Biochemist: How does a small helical protein grip a surface that mixes arginines, glutamates and tyrosines across strands and loops, when every polar group it covers must give up water? The target is a bacterial protein containing a translation elongation factor EFTu/EF1A C-terminal domain.

Target sequence: MLHVTARIKLFKTEAGGRTSFVRSGYRPNLRFGDLYTEGALTFPDRQQMYPGAEGEVCVTLVHPEYVREHLVVSAHFDLMEGARKVGEGTLLAVPAALQKTEAASGAPVTADVL

Starting minibinder: DIDIEKALLKLDNKKILKAIKIAIKEAKKFYKEGKITKKQAIFLYKNLKSKEEQAEDAIKYGFAFDKEQLINFFEGIYNNKNLKDLKEKVFKKL

In silico complex, binder last:
Amino acid sequence: MLHVTARIKLFKTEAGGRTSFVRSGYRPNLRFGDLYTEGALTFPDRQQMYPGAEGEVCVTLVHPEYVREHLVVSAHFDLMEGARKVGEGTLLAVPAALQKTEAASGAPVTADVL
Amino acid sequence: DIDIEKALLKLDNKKILKAIKIAIKEAKKFYKEGKITKKQAIFLYKNLKSKEEQAEDAIKYGFAFDKEQLINFFEGIYNNKNLKDLKEKVFKKL
């Protein structure tokens, strides 16, 4: 489990984003390049985040090893719900603790599973 | 054809949790029957398990479950021909 800081934006509904708000505990898939991992979002400064909004979030990665090579400051990712891109973000802070290489315990999930 | 959005929007948190649990069971069955790959089965299981936990939290803490994310997830998996029958198995049991 790894906690990182990111800045995200949710697309406006008319631009293809969500129609409803999200709250802390929202767990979209984050797409880094072709690799998917789930991240739980915690909003430190708001209870609800609406389509079109932008802001800083805490991201909790349960399986950070799936996207290990992308976990650097300024890395870009998409917010995905199934095959639908509903927003995007950029990493602001990443702890160095992930430098350790893990044995092949699970395969990263790629976009081609959908 | 089943309208996933219409079917899910009318469900309360407890029925949402039931739908997710059925989807997990049917995904495991599809894998055992060779209808989906191991990679697809792992993807489905991890995502559905996470949504199960979110539904359990919504029940426990009295929040409305995020139905839109679940709708978009199911629509993504049902666009795959190998997964089309999964939709019918899940929603017929609701």
């Amino acid at each position: 489990m790894l906690h990182v800081t990111a800045r995200i934006k949710l697309f406006k509904t008319e631009a293809g984003g969500r129609t409803s708000f999200v709250r802390s505990g929202y767990r979209p898939n984050l797409r880094f390049g072709d690799l998917y991992t789930e991240g739980a979002l915690t909003f430190p400064d708001r209870q609800q985040m609406y389509p079109g909004a932008e802001g800083e979030v805490c991201v909790t990665l349960v399986h950070p090893e799936y996207v290990r090579e992308h976990l650097v400051v300024s890395a870009h990712f998409d917010l995905m719900e199934g095959a639908r891109k509903v927003g995007e973000g950029t990493l602001l802070a990443v702890p160095a603790a992930l430098q350790k290489t893990e044995a092949a315990s699970g395969a990263p999930v790629t976009a081609d599973v959908l | 054809d089943i309208d996933i959005e219409k079917a899910l929007l009318k469900l309360d948190n407890k029925k949402i949790l039931k739908a997710i649990k059925i989807a997990i069971k049917e995904a495991k069955k599809f894998y055992k029957e060779g209808k989906i790959t191991k990679k697809q089965a792992i993807f489905l299981y991890k995502n559905l398990k996470s949504k199960e936990e979110q539904a359990e939290d919504a029940i426990k803490y009295g929040f409305a479950f995020d139905k839109e994310q679940l709708i978009n997830f199911f629509e993504g998996i049902y666009n795959n021909k190998n997964l089309k029958d999964l939709k019918e198995k899940v929603f017929k049991k609701l």

Structural biologist: It needs partners for those polar groups and a close fit for its own nonpolar side chains. The starting binder presents mainly helices 3 and 4. All structures and binding effects here are computed predictions, not laboratory measurements.

Biochemist: What happens with binder glutamate 68 to serine and phenylalanine 73 to asparagine?

Structural biologist: Predicted binding is far weaker than at the start, with no reliable pose. In helix 4, Glu68 originally forms a salt bridge with target Arg18 and hydrogen-bonds to target Thr19 and Ser20, backbone included. Serine lacks that charge and reach. Phe73 only grazes the target, making Glu68 the likelier loss.

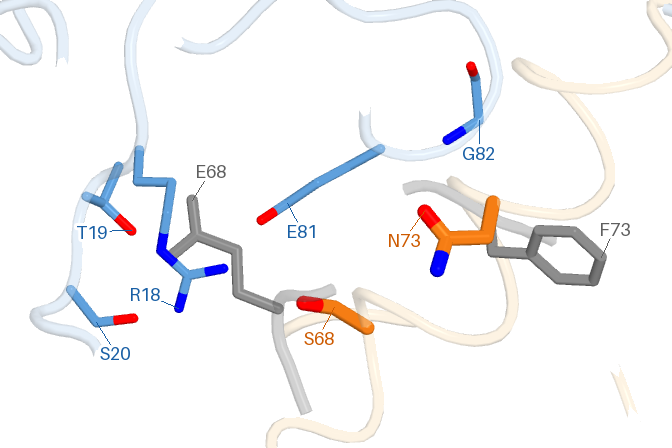
Glutamate 68 to serine and phenylalanine 73 to asparagine, overlaid on the earlier pose near target Arg18 and Glu81, with old side chains gray, new ones orange and target residues blue. Here and below, any dashes link polar atoms that lie close in one sampled model; the description keeps to bonds found in a majority of the models.

Biochemist: And glutamate 53 to arginine with glutamate 68 to glycine?

Structural biologist: This candidate badly underperforms in silico and finds no dependable placement. Glu53, in helix 3, pairs with target Arg27, which arginine would probably repel. Glycine removes the carboxylate at 68.

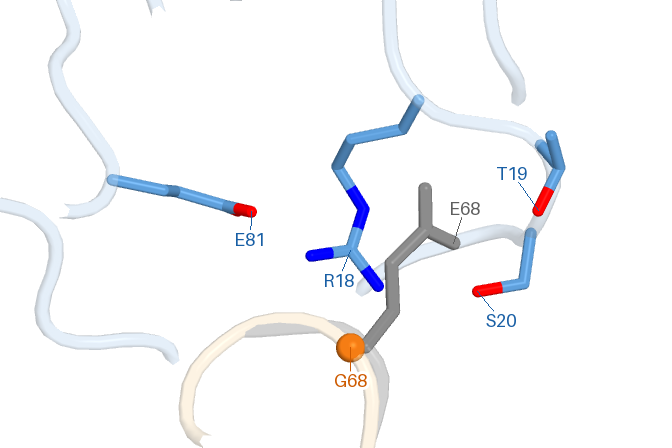
Glutamate 68 to glycine, overlaid on the earlier pose beside target Arg18, Thr19 and Ser20.

Biochemist: Glutamine 54 to tyrosine and leucine 83 to tyrosine?

Structural biologist: Predicted binding is reduced. Tyr54 lies against target Arg27 as glutamine does, and Tyr83, in helix 5, gains a hydrogen bond to target Val113's backbone. Binder Asp57 replaces Glu53 as Arg27's partner. These contacts don't clearly explain the decline.

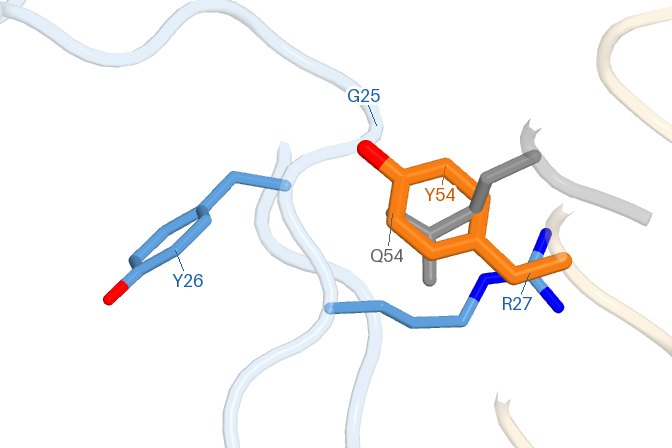
Glutamine 54 to tyrosine near target Tyr26 and Arg27.

Biochemist: What about phenylalanine 43 to arginine, asparagine 47 to glutamate, lysine 51 to tyrosine and glutamate 68 to leucine?

Structural biologist: The modelled interaction gets much weaker, leaving the pose uncertain. In the starting helix 3, Phe43 rests on target Val109, Val113 and Leu114, and Asn47 hydrogen-bonds to target Asn29. Both change, and leucine cannot supply Glu68's polar bonds.

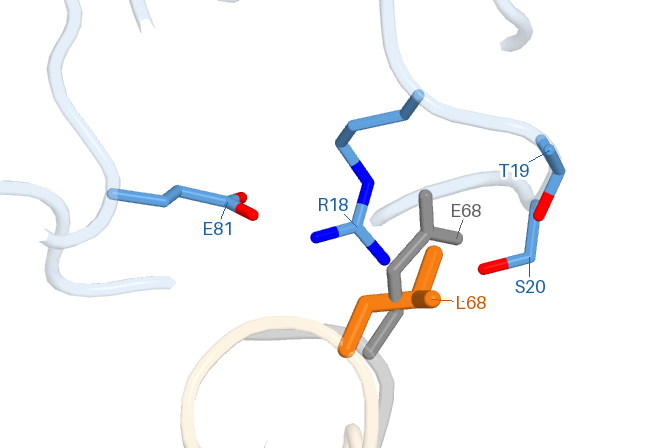
Glutamate 68 to leucine, overlaid on the earlier pose beside target Arg18, Thr19 and Ser20.

Biochemist: Isoleucine 42 to phenylalanine and glutamine 69 to leucine?

Structural biologist: Predicted binding is improved, and this becomes the running best. Phe42, in helix 3, newly reaches target Tyr66, while binder Lys46 switches from Tyr66 to target His63. Leu69 keeps glutamine's packing on target Glu81 but gives up its contacts with Tyr26 and Arg27. Binder Asp66 also no longer sits near Glu81, perhaps easing repulsion.

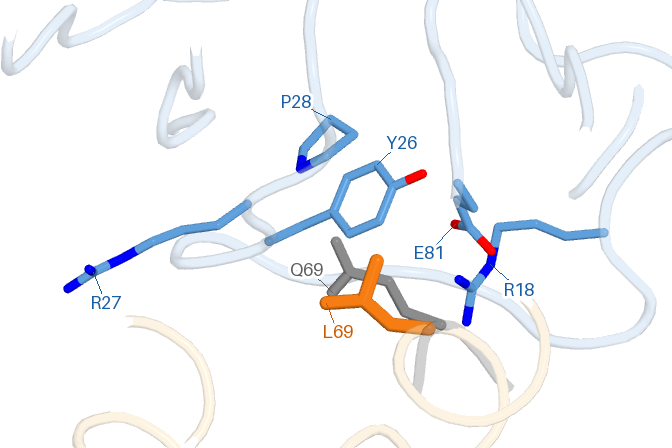
Glutamine 69 to leucine near target Tyr26, Arg27 and Glu81.

Biochemist: From there, phenylalanine 43 to methionine and glutamate 53 to methionine?

Structural biologist: They are predicted to impair binding greatly. Met43 keeps target Val109 and Val113 but loses Leu114, Met53 cannot form the salt bridge to target Arg27, and binder Phe42 leaves target Tyr66. Flexible methionine may fit less snugly than a ring.

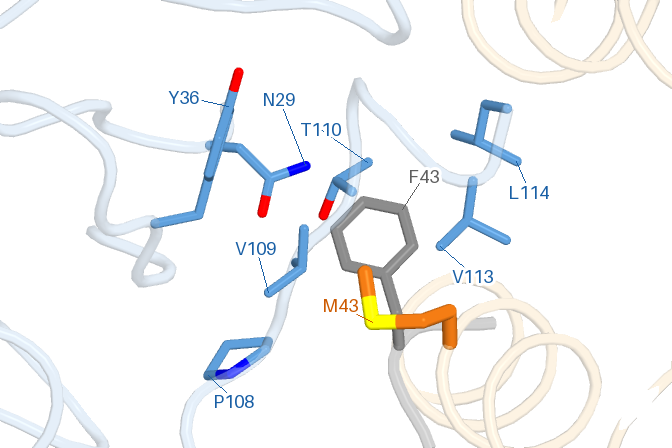
Phenylalanine 43 to methionine near target Val109, Val113 and Leu114.

Biochemist: Asparagine 13 to glutamine, isoleucine 22 to leucine, lysine 46 to arginine and asparagine 82 to lysine?

Structural biologist: This candidate outperforms the running best in silico and replaces it. Position 46 trades its hydrogen bond to target His63 for packing on target Tyr66 and Val109. Arginine's flat guanidinium suits aromatic neighbours, a plausible explanation, though the other substitutions, without steady target contacts, could contribute.

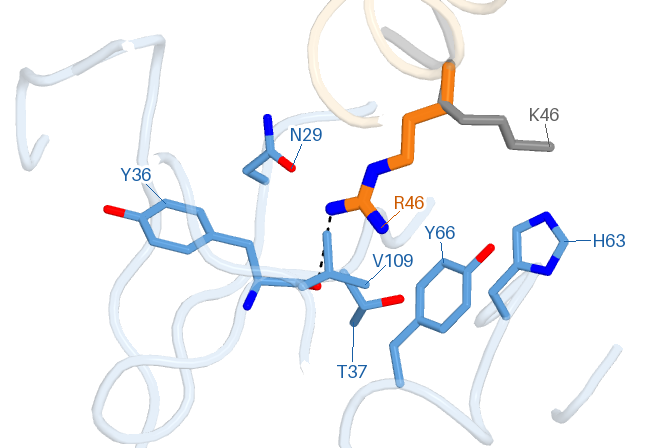
Lysine 46 to arginine near target His63, Tyr66 and Val109.

Biochemist: Glutamine 40 to histidine, phenylalanine 43 to asparagine, alanine 64 to glutamine and leucine 69 to glutamate?

Structural biologist: Predicted binding is much weaker. The binder shifts, His40 loses target Val113, and small, polar Asn43 abandons the nonpolar patch and target Tyr36, which Phe43 covers in the running best. Glu69 lies against target Glu81, probably an unfavorable meeting of like charges.

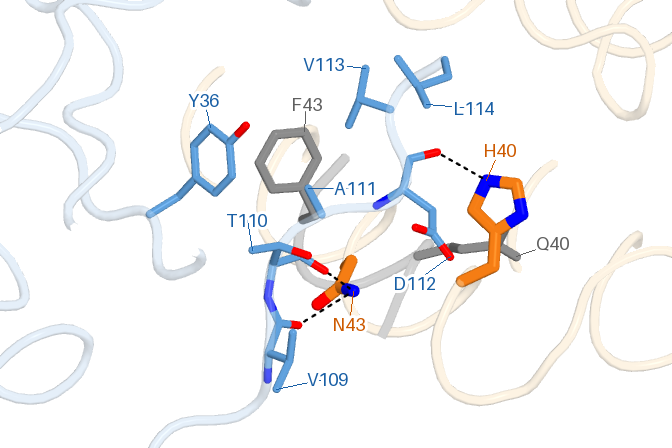
Phenylalanine 43 to asparagine and glutamine 40 to histidine near target Tyr36, Val109 and Val113.

Biochemist: Alanine 64 to glutamate and glycine 76 to alanine?

Structural biologist: The pair underperforms in silico. Loop position 64 still only brushes target Arg23. Ala76, in helix 4, packs against target Gly82 and Ala83, but binder Lys51 loses its salt bridge to target Glu38, and binder Ile77 loses target Leu114. The added methyl may nudge the helix away.

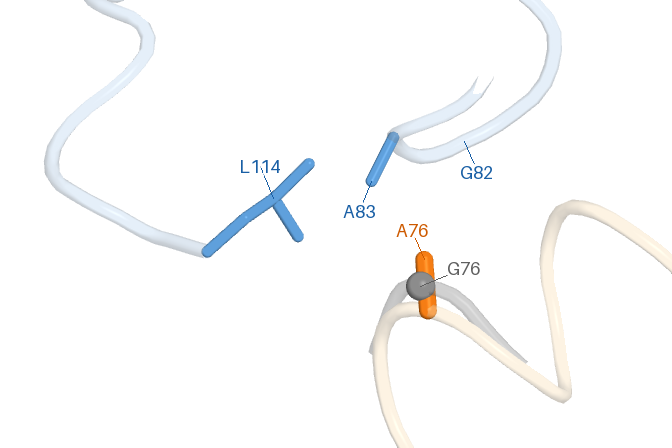
Glycine 76 to alanine near target Gly82, Ala83 and Leu114.

Biochemist: Glutamine 54 to glutamate, glutamate 68 to serine, asparagine 72 to histidine and asparagine 80 to phenylalanine?

Structural biologist: Predicted binding is sharply reduced, and no convincing complex emerges. Besides removing Glu68, this replaces Asn72, helix 4's hydrogen-bond partner for target Glu81. Positions 54 and 80 have only glancing contacts to lose.

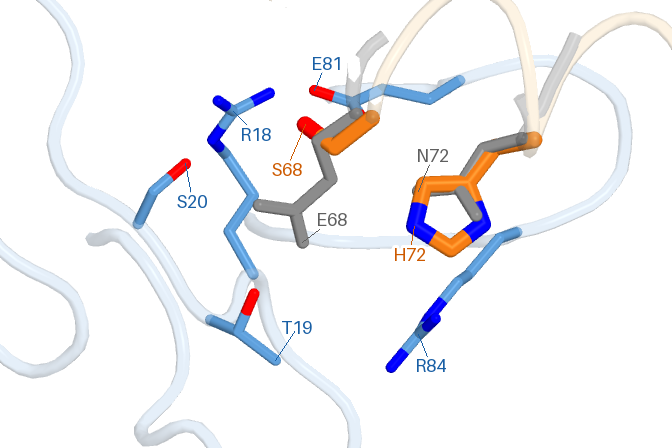
Glutamate 68 to serine and asparagine 72 to histidine, overlaid on the earlier pose near target Arg18 and Glu81.

Biochemist: Threonine 37 to serine and lysine 67 to tyrosine?

Structural biologist: The modelled interaction gets far weaker. Neither position, in a loop and helix 4 respectively, steadily touches the target before or after. Binder Lys51 loses target Glu38, but that hardly explains so large a drop.

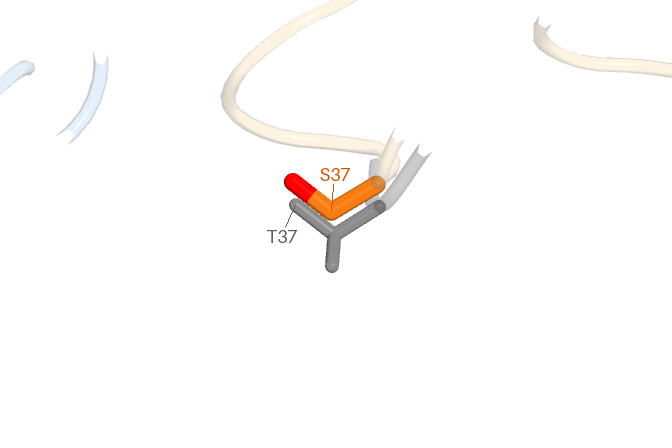
Threonine 37 to serine, with no target residue close enough to draw.

Biochemist: Glutamine 40 to glutamate, serine 50 to tyrosine, leucine 69 to methionine and isoleucine 77 to serine?

Structural biologist: These are predicted to impair binding severely. Tyr50 keeps serine's hydrogen bond to target Glu38 but not to Arg27, and Met69 moves from target Glu81 to Tyr26. The binder shifts, perhaps to accommodate tyrosine, and positions 40, 42, 43 and 77 lose packing on the target's C-terminal stretch.

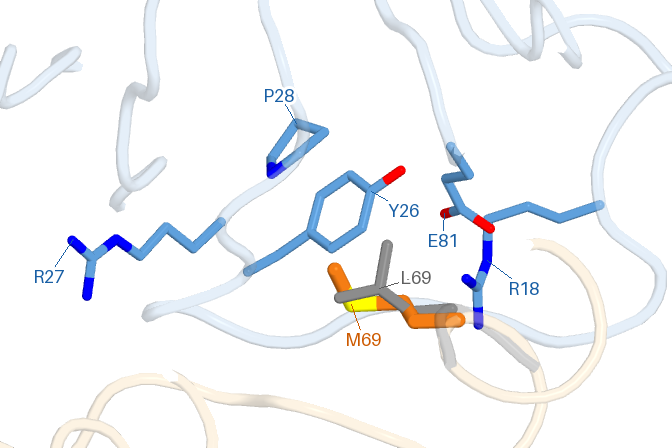
Leucine 69 to methionine near target Tyr26, Arg27 and Glu81.

Biochemist: Lysine 39 to tyrosine, asparagine 47 to aspartate, glutamate 68 to phenylalanine and leucine 69 to phenylalanine?

Structural biologist: Predicted binding is far weaker, without a trustworthy pose. Phenylalanine offers nothing like Glu68's carboxylate to the target's Arg18 loop, and adjacent rings could crowd helix 4's interface.

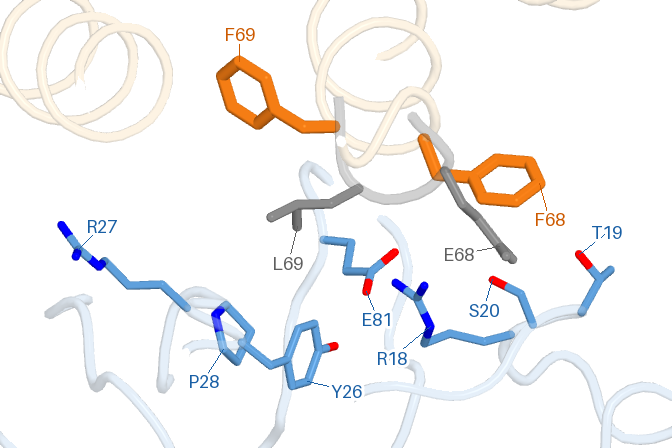
Glutamate 68 to phenylalanine and leucine 69 to phenylalanine, overlaid on the earlier pose near target Arg18, Tyr26 and Glu81.

Biochemist: Phenylalanine 42 to leucine, phenylalanine 43 to tyrosine, asparagine 47 to aspartate and glutamate 53 to serine?

Structural biologist: The candidate underperforms heavily in silico. Asp47 still hydrogen-bonds to target Asn29, but Leu42 and Ser53 lose their contacts. Tyr43 touches target Thr110 and Val113 while leaving Tyr36, Val109 and Leu114, so even an added hydroxyl may disturb the fit.

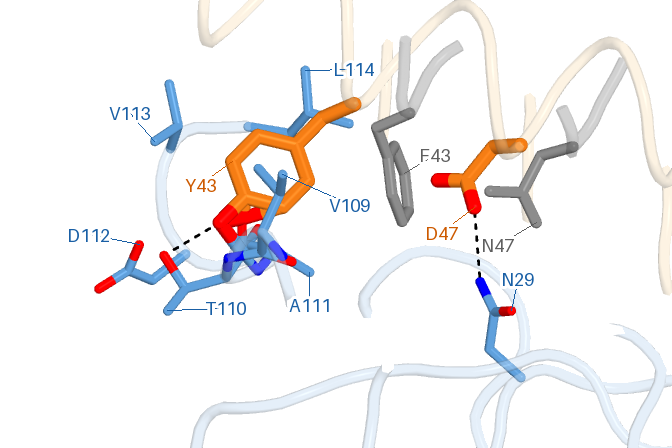
Phenylalanine 43 to tyrosine and asparagine 47 to aspartate near target Asn29, Thr110 and Val113.

Biochemist: Phenylalanine 42 to lysine and lysine 87 to isoleucine?

Structural biologist: Predicted binding is stronger, giving a new running best. Yet Lys42 gives up target Tyr66 and Val109, Ile87 in helix 5 makes no steady contact, and binder Ile77 loses target Leu114. The contacts don't explain the gain, but Phe42's packing appears dispensable.

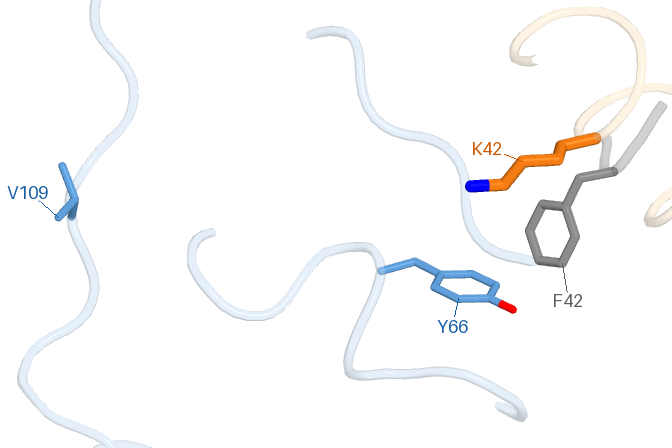
Phenylalanine 42 to lysine near target Tyr66 and Val109.

Biochemist: Phenylalanine 43 to tryptophan and glutamate 68 to arginine?

Structural biologist: Predicted binding is greatly reduced, and the placement is unresolved. Arg68 would bring positive charge toward target Arg18. Tryptophan may also be too large where Phe43 now packs, on target Tyr36 alone.

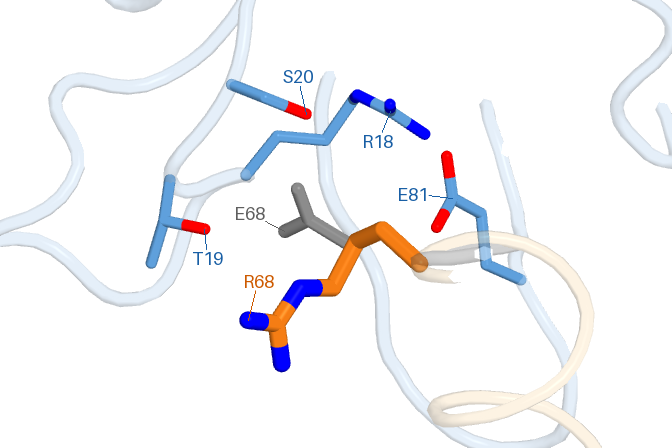
Glutamate 68 to arginine, overlaid on the earlier pose beside target Arg18, Thr19 and Ser20.

Biochemist: Phenylalanine 43 to arginine, arginine 46 to histidine, asparagine 72 to glycine and lysine 93 to arginine?

Structural biologist: The modelled interaction gets much weaker. Arg43 hydrogen-bonds to target Tyr36's backbone, and His46 to target His63 and Tyr66, but these bonds may not repay the cost of shedding water. Gly72 loses the hydrogen bond to target Glu81 and could loosen helix 4.

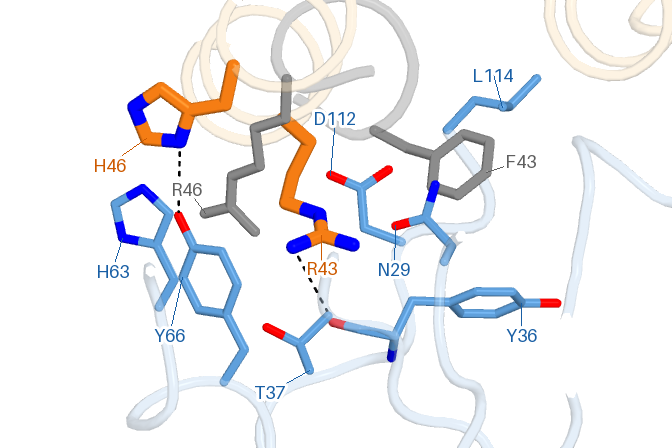
Phenylalanine 43 to arginine and arginine 46 to histidine near target Tyr36, His63 and Tyr66.

Biochemist: Asparagine 47 to arginine and leucine 69 to methionine?

Structural biologist: Predicted binding is weaker. Arg47 keeps target Asn29 and adds a salt bridge to Glu38, while Met69 extends from target Glu81 to Tyr26 and Arg27. The added contacts don't account for the decline, though immobilizing long, flexible side chains has a cost.

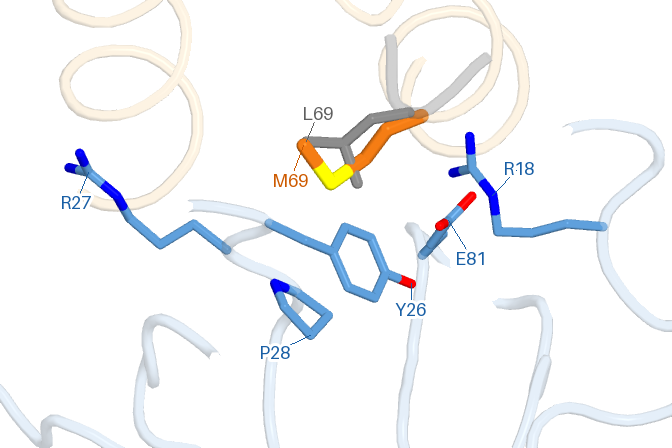
Leucine 69 to methionine near target Tyr26, Arg27 and Glu81.

Biochemist: Which design comes out best overall?

Structural biologist: The one carrying Gln13, Leu22, Lys42, Arg46, Leu69, Lys82 and Ile87. Its predicted binding is far stronger than the start's, with a confidently modelled interface.

Final sequence: DIDIEKALLKLDQKKILKAIKLAIKEAKKFYKEGKITKKQAKFLYRNLKSKEEQAEDAIKYGFAFDKELLINFFEGIYNNKKLKDLIEKVFKKL

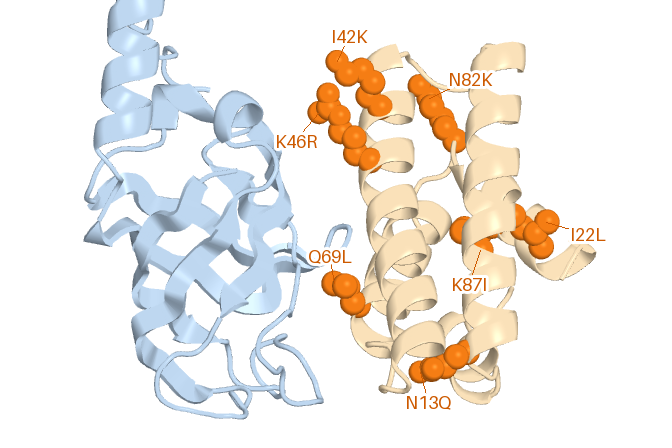
The final complex, with the target pale blue, the binder pale orange and side chains differing from the start as orange spheres.

Biochemist: So what does this target want?

Structural biologist: The predictions favor a carboxylate at binder position 68 for the target's Arg18–Ser20 loop, with binder Asp66 also pairing with Arg18. Binder Leu69 supplies compact packing on target Glu81, and Asn72 a hydrogen bond to it. Along helix 3, they favor phenylalanine at 43 against target Tyr36, arginine at 46 against Tyr66, small polar residues at 47 and 50 for Asn29 and Glu38, and glutamine at 54 against Arg27.

Substitutions always come in groups, so individual roles remain inferences. Still, every candidate replacing Glu68 loses a reliable pose, and every one replacing Phe43 has much weaker predicted binding. The predictions favor keeping both, avoiding like charges opposite target Arg18 and Glu81, and not adding bulk merely to gain contacts.